Engineer: The target is an acyl carrier protein from Streptomyces acidiscabies, and the binder is a nanobody, numbered sequentially along its chain.

Target: GPLPGGGRRTGLLRDLAKEAPAREAAVGALPSEELSEEELRALLHEQTVSVIVSEMKLERAQLDPDRSLLKSGLDSVMAIVIRRRLERLLERKLPANLVWHQQTVTAIVNYLVTSARS

Starting design: DVQLVESGGGLVQPGGSLRLSCAASGRDFSSYDMGWFRQAPGKEREFVVAILSSGRTVDAVSLEGRFTISRDNAKNTVYLQINSLRPEDTAVYYCASSPSLAGFFGFSEGAQAYWGQGTLVTVSS

Structure prediction before any mutation:
Amino acid sequence: GPLPGGGRRTGLLRDLAKEAPAREAAVGALPSEELSEEELRALLHEQTVSVIVSEMKLERAQLDPDRSLLKSGLDSVMAIVIRRRLERLLERKLPANLVWHQQTVTAIVNYLVTSARS
Amino acid sequence: DVQLVESGGGLVQPGGSLRLSCAASGRDFSSYDMGWFRQAPGKEREFVVAILSSGRTVDAVSLEGRFTISRDNAKNTVYLQINSLRPEDTAVYYCASSPSLAGFFGFSEGAQAYWGQGTLVTVSS
Repeated sequence: GPLPGGGRRTGLLRDLAKEAPAREAAVGALPSEELSEEELRALLHEQTVSVIVSEMKLERAQLDPDRSLLKSGLDSVMAIVIRRRLERLLERKLPANLVWHQQTVTAIVNYLVTSARS
Repeated sequence: DVQLVESGGGLVQPGGSLRLSCAASGRDFSSYDMGWFRQAPGKEREFVVAILSSGRTVDAVSLEGRFTISRDNAKNTVYLQINSLRPEDTAVYYCASSPSLAGFFGFSEGAQAYWGQGTLVTVSS
């Protein structure tokens, strides 16, 4: 059909079953309590890659998840922006030096999975 | 054993909006997670947004909330609302379904994602 527009489900500000909401959770809300560790890790990996390639202006094929982001051109402004976008994804604070300390997509994702479960 | 057919793609101007539809056939639509992905020319397919069978949604944080998913279980249909279209949104948009979010990303050995054939969205500058 044409534009059914916003129905919703419950979660916090979500809709009931018979409508789809225009929701403030449209940006990065993470339903971690409903996800297995496998699902959470897969989602966090995808989101982390997406944030990084967007901010660093890379193609996905250029990004080796086990290679230091410094070697791919990370600078201090990028590191701050990446961390803040990941904070919005998790809806919690992350260490100021997260990207510098972890250095790789894989290490960042491992940290995020642990943080989302705590 | 699930068939997905996307529709609603087309040519739009920057700043416009577009709604895509995905008709699902086969079994157990309401028990599957549904999602939208896109693939721009020369790039790898990327995640846009998903809606869990529970109704919870998650979108790619990098896309800044311009993409909204909804589902209508009575019609076995999933929708993608795209707002504030930009030339970089030009891509083939794919509907996907899986019993598990991990299946969308190739991380699940026991869950297989099903994909539609895609619908082209072109945003002319």

How does it sit?

Analyst: Structures and binding outcomes here are all computed, not measured. The nanobody lies across an acidic, mostly helical face. CDR2 meets target P31, E33, E34 and L35, while CDR3 covers the target helix from E38 to E46. The framework reaches target L43, E46, Q47, S50, R60 and R85.

Engineer: Binder V58, in CDR2, rests against target L43. Predict the consequence of V58->F for engagement.

Analyst: Probably weaker engagement. The ring reaches target P31 as well as L43, but the pose shifts and binder F47 loses L43. The extra bulk seems to displace a neighbor.

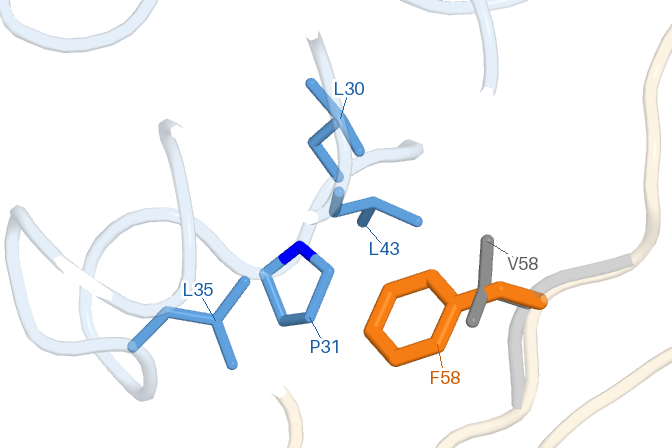
V58->F near target P31 and L43, with the old side chain gray, the new one orange and target residues blue. Only one of the repeated predictions is pictured each time, with dashes for its possible hydrogen bonds; the text goes by what most predictions agree on, which may be fewer bonds.

Engineer: In CDR3, S100 hydrogen-bonds to target E39 and S108 grazes target E38. Does S100->V/S108->D weaken or strengthen binding?

Analyst: It is predicted to weaken it greatly. Valine cannot keep the hydrogen bond, and aspartate brings negative charge beside target E38. Either could be responsible.

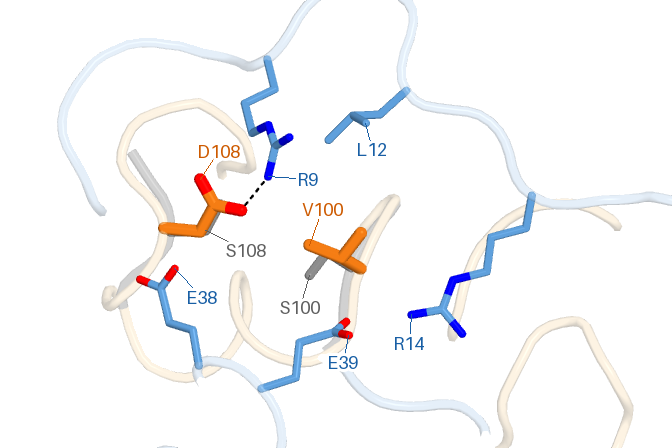
S100->V/S108->D with target E38 and E39.

Engineer: CDR3's F105 lies against target A42, L43 and E46. Tell me whether F105->Y binds better or worse than the incumbent.

Analyst: Far worse, by prediction, with no reliable placement of the binder. The added hydroxyl may lack room or a partner in this partly nonpolar site.

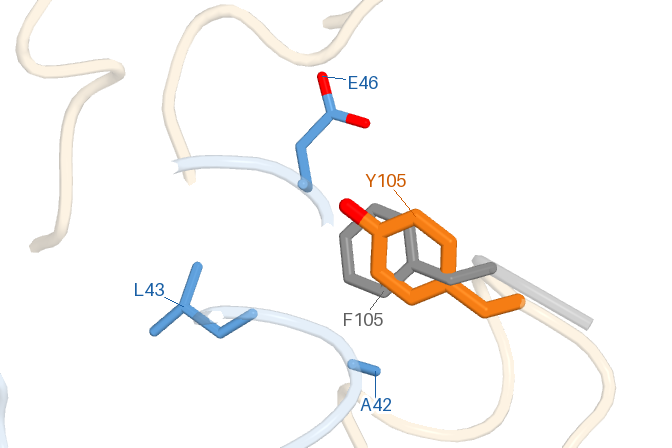
F105->Y with target A42, L43 and E46.

Engineer: CDR2's L52 touches target P31, E34 and L35. Is the interaction likely to be reinforced by L52->E?

Analyst: No, likely badly undermined, and the model settles on no pose. A carboxylate would replace hydrophobic packing and probably repel target E34.

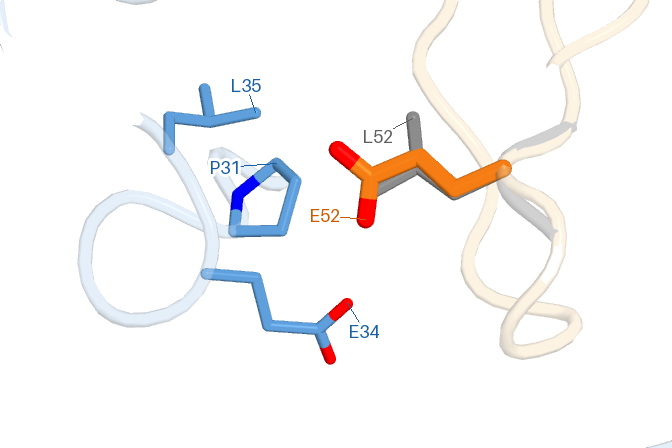
L52->E with target P31, E34 and L35.

Engineer: CDR2's G55 has no steady contact, and binder S108 only brushes target E38. What does G55->Y/S108->Q do to engagement?

Analyst: Probably much weaker engagement, without a dependable pose. Neither old residue contributes much contact, so the contacts don't explain it.

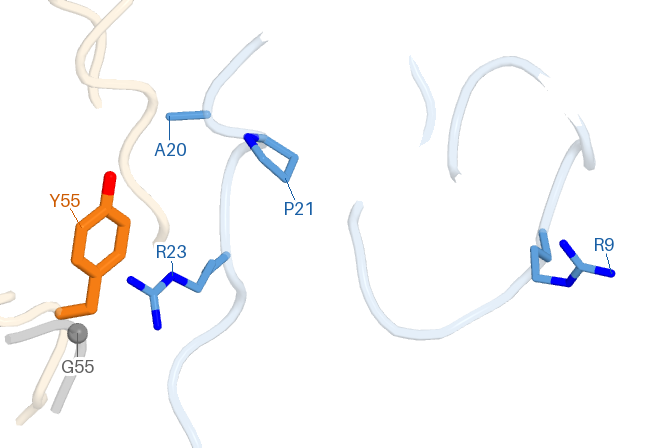
G55->Y near target A20, P21 and R23.

Engineer: Does G55->W alone, at that same uncontacted position, weaken or strengthen binding?

Analyst: It weakens it in the model. Tryptophan just skims target A17, K18, E19 and P21, and binder L52 loses target P31 as the pose moves. Glycine may allow a loop shape that large side chains disturb.

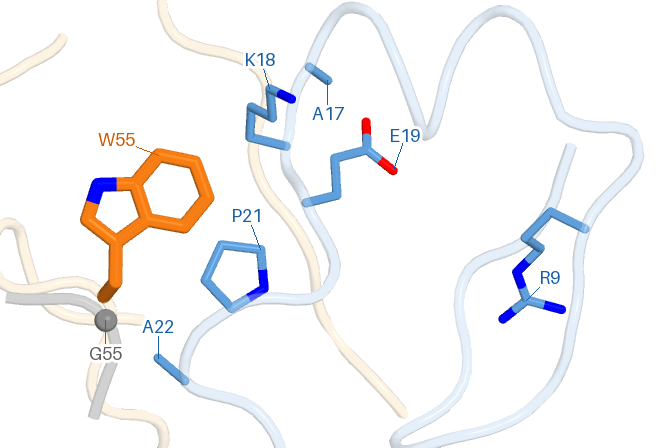
G55->W near target A17, K18, E19 and P21.

Engineer: CDR2's T57 grazes target A29, and binder S100 hydrogen-bonds to target E39. Is T57->W/S100->N better or worse than the incumbent?

Analyst: Better, by prediction, so this mutant becomes the incumbent. Tryptophan lightly touches target R23, G28 and A29, asparagine packs against target E39, and binder F47 gains target Q47. A broader surface at 57 and a polar neighbor for the glutamate are both plausible, but neither can be credited alone.

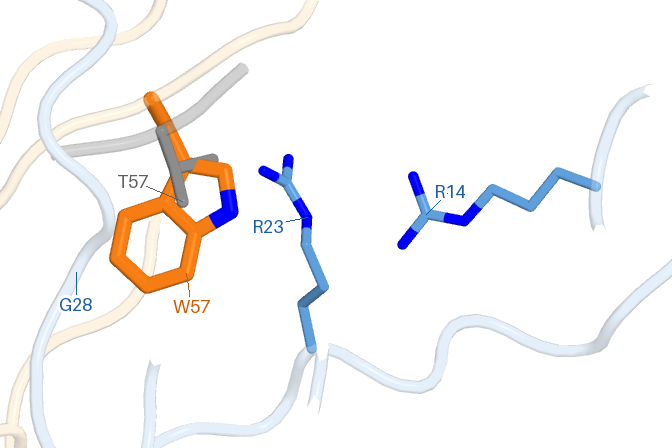
T57->W near target R23 and G28.

Engineer: In CDR3, L101 contacts target L35, E39 and L43, with a backbone hydrogen bond to E39. Binder A102 sits against target E38 and E39. Is L101->F/A102->L likely to reinforce the interaction?

Analyst: No, likely severely undermined, with no credible pose. Both residues grow where the loop already lies close to the helix, which suggests crowding.

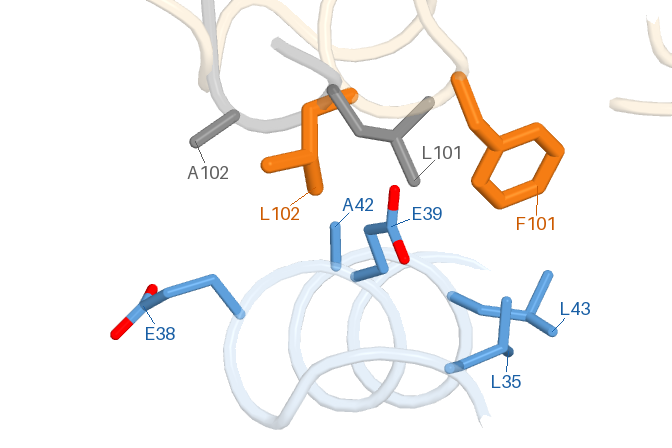
L101->F/A102->L with target L35, E38, E39, A42 and L43.

Engineer: Binder N100 now rests on target E39. Predict the consequence of N100->V.

Analyst: Probably far weaker engagement, and the binder finds no convincing position. Both mutants with valine here fare badly, suggesting that a branched, nonpolar side chain suits this spot beside the glutamate less than serine or asparagine does.

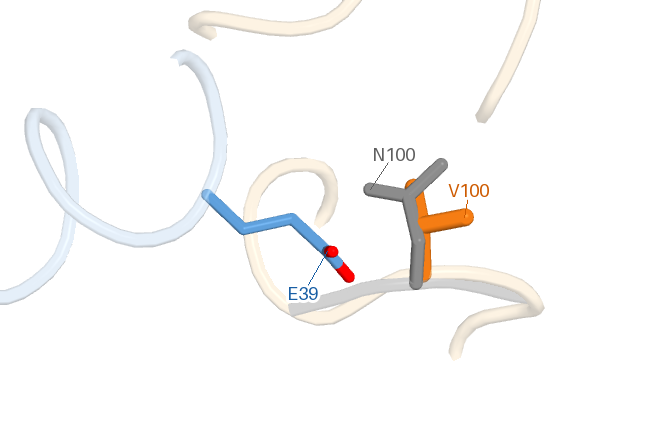
N100->V with target E39.

Engineer: CDR2's R56 forms salt bridges with target E33 and E34 and touches P31, though it lies near the like-charged target R23. CDR3's F107 contacts target A42 and H45. Does R56->Y/F107->Y weaken or strengthen binding?

Analyst: The prediction is that it weakens. Binder Y107 adds a hydrogen bond to target H45, but binder Y56 merely packs against target E34. Both salt bridges go, and binder F47 and F105 lose target L43. The lost charge pairing is a plausible cause.

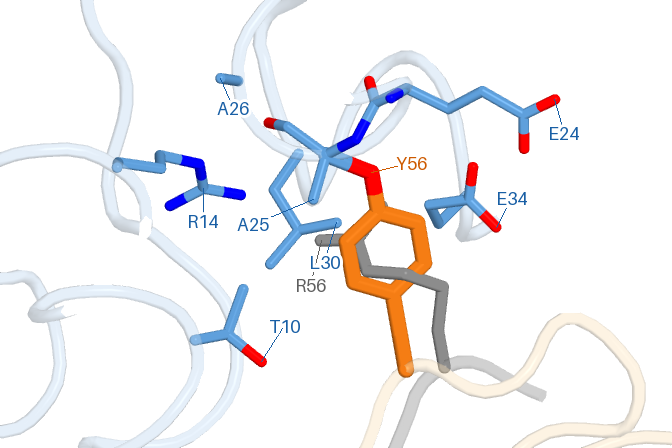
R56->Y near target L30 and E34.

Engineer: Binder L52 covers target P31, E34 and L35, and binder S54 hydrogen-bonds to that E34. Does L52->I/S54->H leave binding better or worse?

Analyst: Much worse in the model, which yields no trustworthy pose. Isoleucine branches nearer the backbone and histidine outgrows serine, so either might spoil the fit.

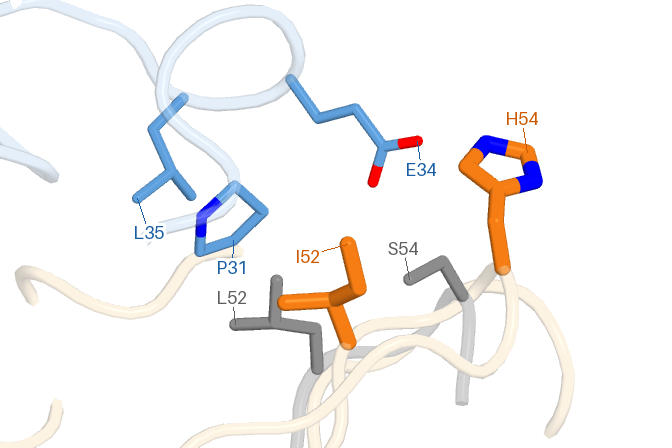
L52->I/S54->H with target P31, E34 and L35.

Engineer: Is the interaction likely to be reinforced by F107->Y alone, where phenylalanine touches target A42 and H45?

Analyst: No, likely left as is, and the incumbent stays. Tyrosine keeps target A42 and trades packing on H45 for a hydrogen bond. That points to R56->Y as the costly substitution in the earlier pair.

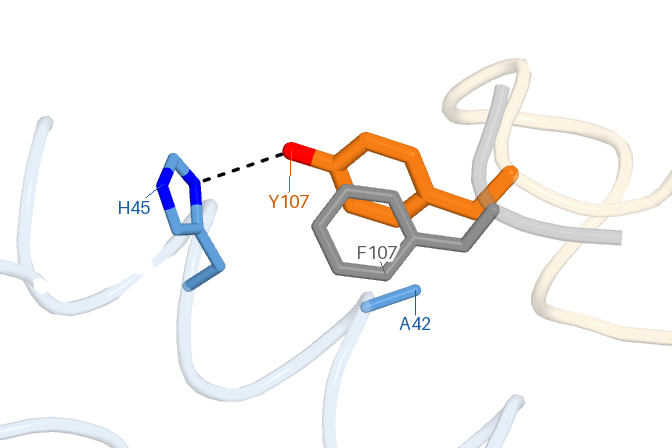
F107->Y with target A42 and H45.

Engineer: Binder V58 still rests on target L43. What follows from V58->Y?

Analyst: Probably weaker engagement. Tyrosine keeps target L43, but the pose shifts, costing binder L52 its contact with target P31 and binder R56 its salt bridge with target E33. Like phenylalanine, it seems too bulky here.

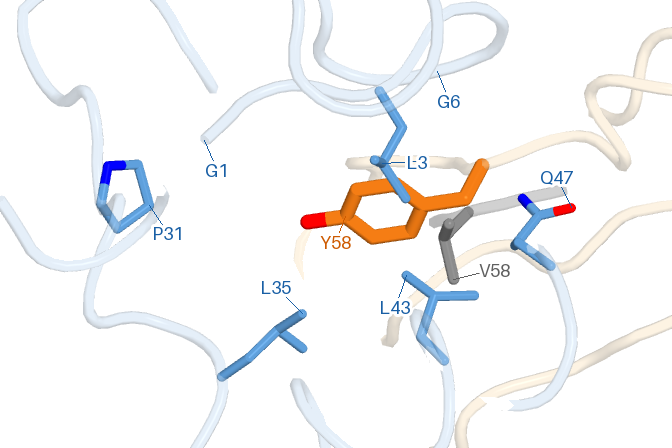
V58->Y near target P31, L35, L43 and Q47.

Engineer: Binder F105 touches target A42, L43 and E46, and binder F107 touches target A42 and H45. Does F105->L/F107->L weaken or strengthen binding?

Analyst: It is expected to weaken it. The leucines reach the same partners, though binder F47 loses target Q47. Smaller side chains may cover the helix less fully, but their effects cannot be separated.

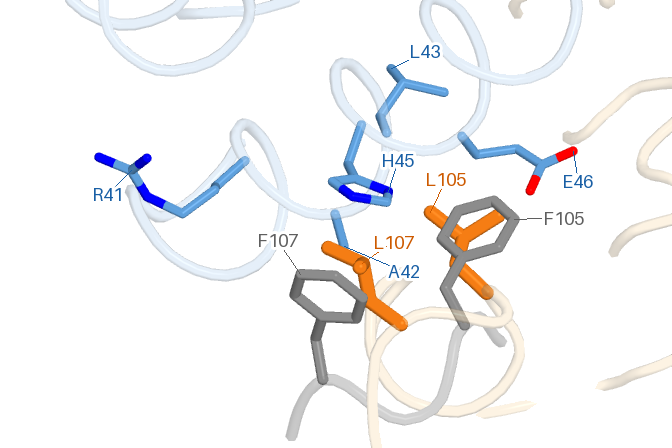
F105->L/F107->L with target A42, L43, H45 and E46.

Engineer: CDR2's D59 hydrogen-bonds to the backbone of target G28 and, through its own backbone, to target Q47. Binder S108 skims target E38. Is D59->Q/S108->K better or worse than the incumbent?

Analyst: Far worse, by prediction. Glutamine keeps the Q47 bond but loses the one to G28, and lysine forms no salt bridge with E38. Binder F47 also slips off target L43 and Q47. Either substitution could be driving that shift.

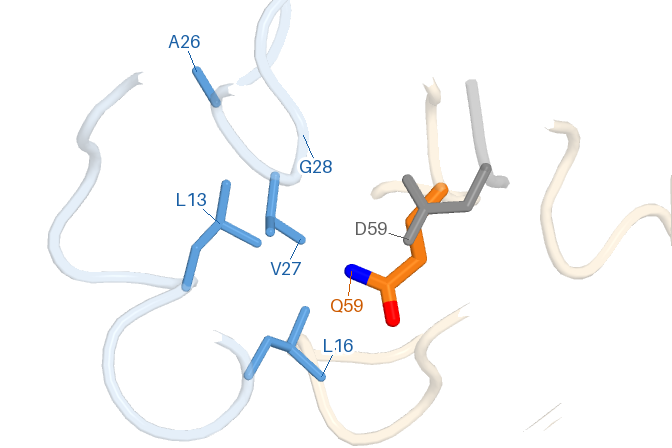
D59->Q near target A26, V27 and G28.

Engineer: Binder F107 lies against target A42 and H45. Is F107->R likely to reinforce the interaction?

Analyst: Yes, likely reinforced, and this mutant becomes the incumbent. Arginine packs against both and hydrogen-bonds to H45, while binder S108 gains a hydrogen bond to target E38. Tyrosine also bonds to H45 without a predicted gain, so arginine's reach or its positive charge near this acidic helix may make the difference.

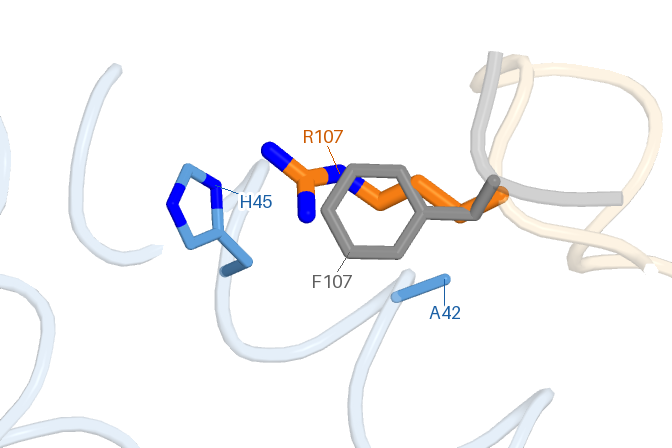
F107->R with target A42 and H45.

Engineer: Which design comes out best overall?

Analyst: The one carrying T57->W/S100->N/F107->R. Its modelled interface is confident, with binder W57 now packed against target R23 and A26, and it is predicted to bind far better than the start.

Final design: DVQLVESGGGLVQPGGSLRLSCAASGRDFSSYDMGWFRQAPGKEREFVVAILSSGRWVDAVSLEGRFTISRDNAKNTVYLQINSLRPEDTAVYYCASSPNLAGFFGRSEGAQAYWGQGTLVTVSS

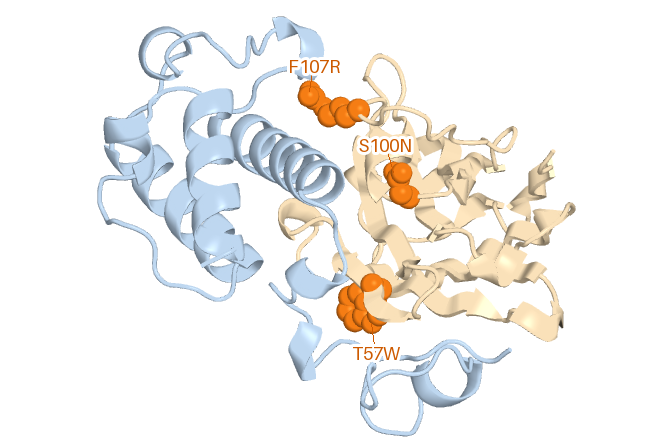
The final complex, with the target pale blue, the binder pale orange and the side chains that differ from the start as orange spheres.

Engineer: What does this target want from a binder?

Analyst: The predictions favor close-fitting nonpolar side chains over target P31, L35, A42 and L43, supplied by binder F47, L52, V58, L101 and F105. The surrounding glutamates suit polar or positive partners: binder S54 and R56 at target E34, and serine or asparagine at binder 100 beside target E39. Arginine is preferred at binder 107, against target H45, and tryptophan at 57 is favored in combination with N100.

They argue against aromatic bulk at binder 55 or 58, glutamate at 52, valine at 100, tyrosine at 105 and giving up the salt bridges of R56. Enlarging binder 101 and 102 together also fares poorly. A new contact is a poor bargain when it moves the binder off its existing packing.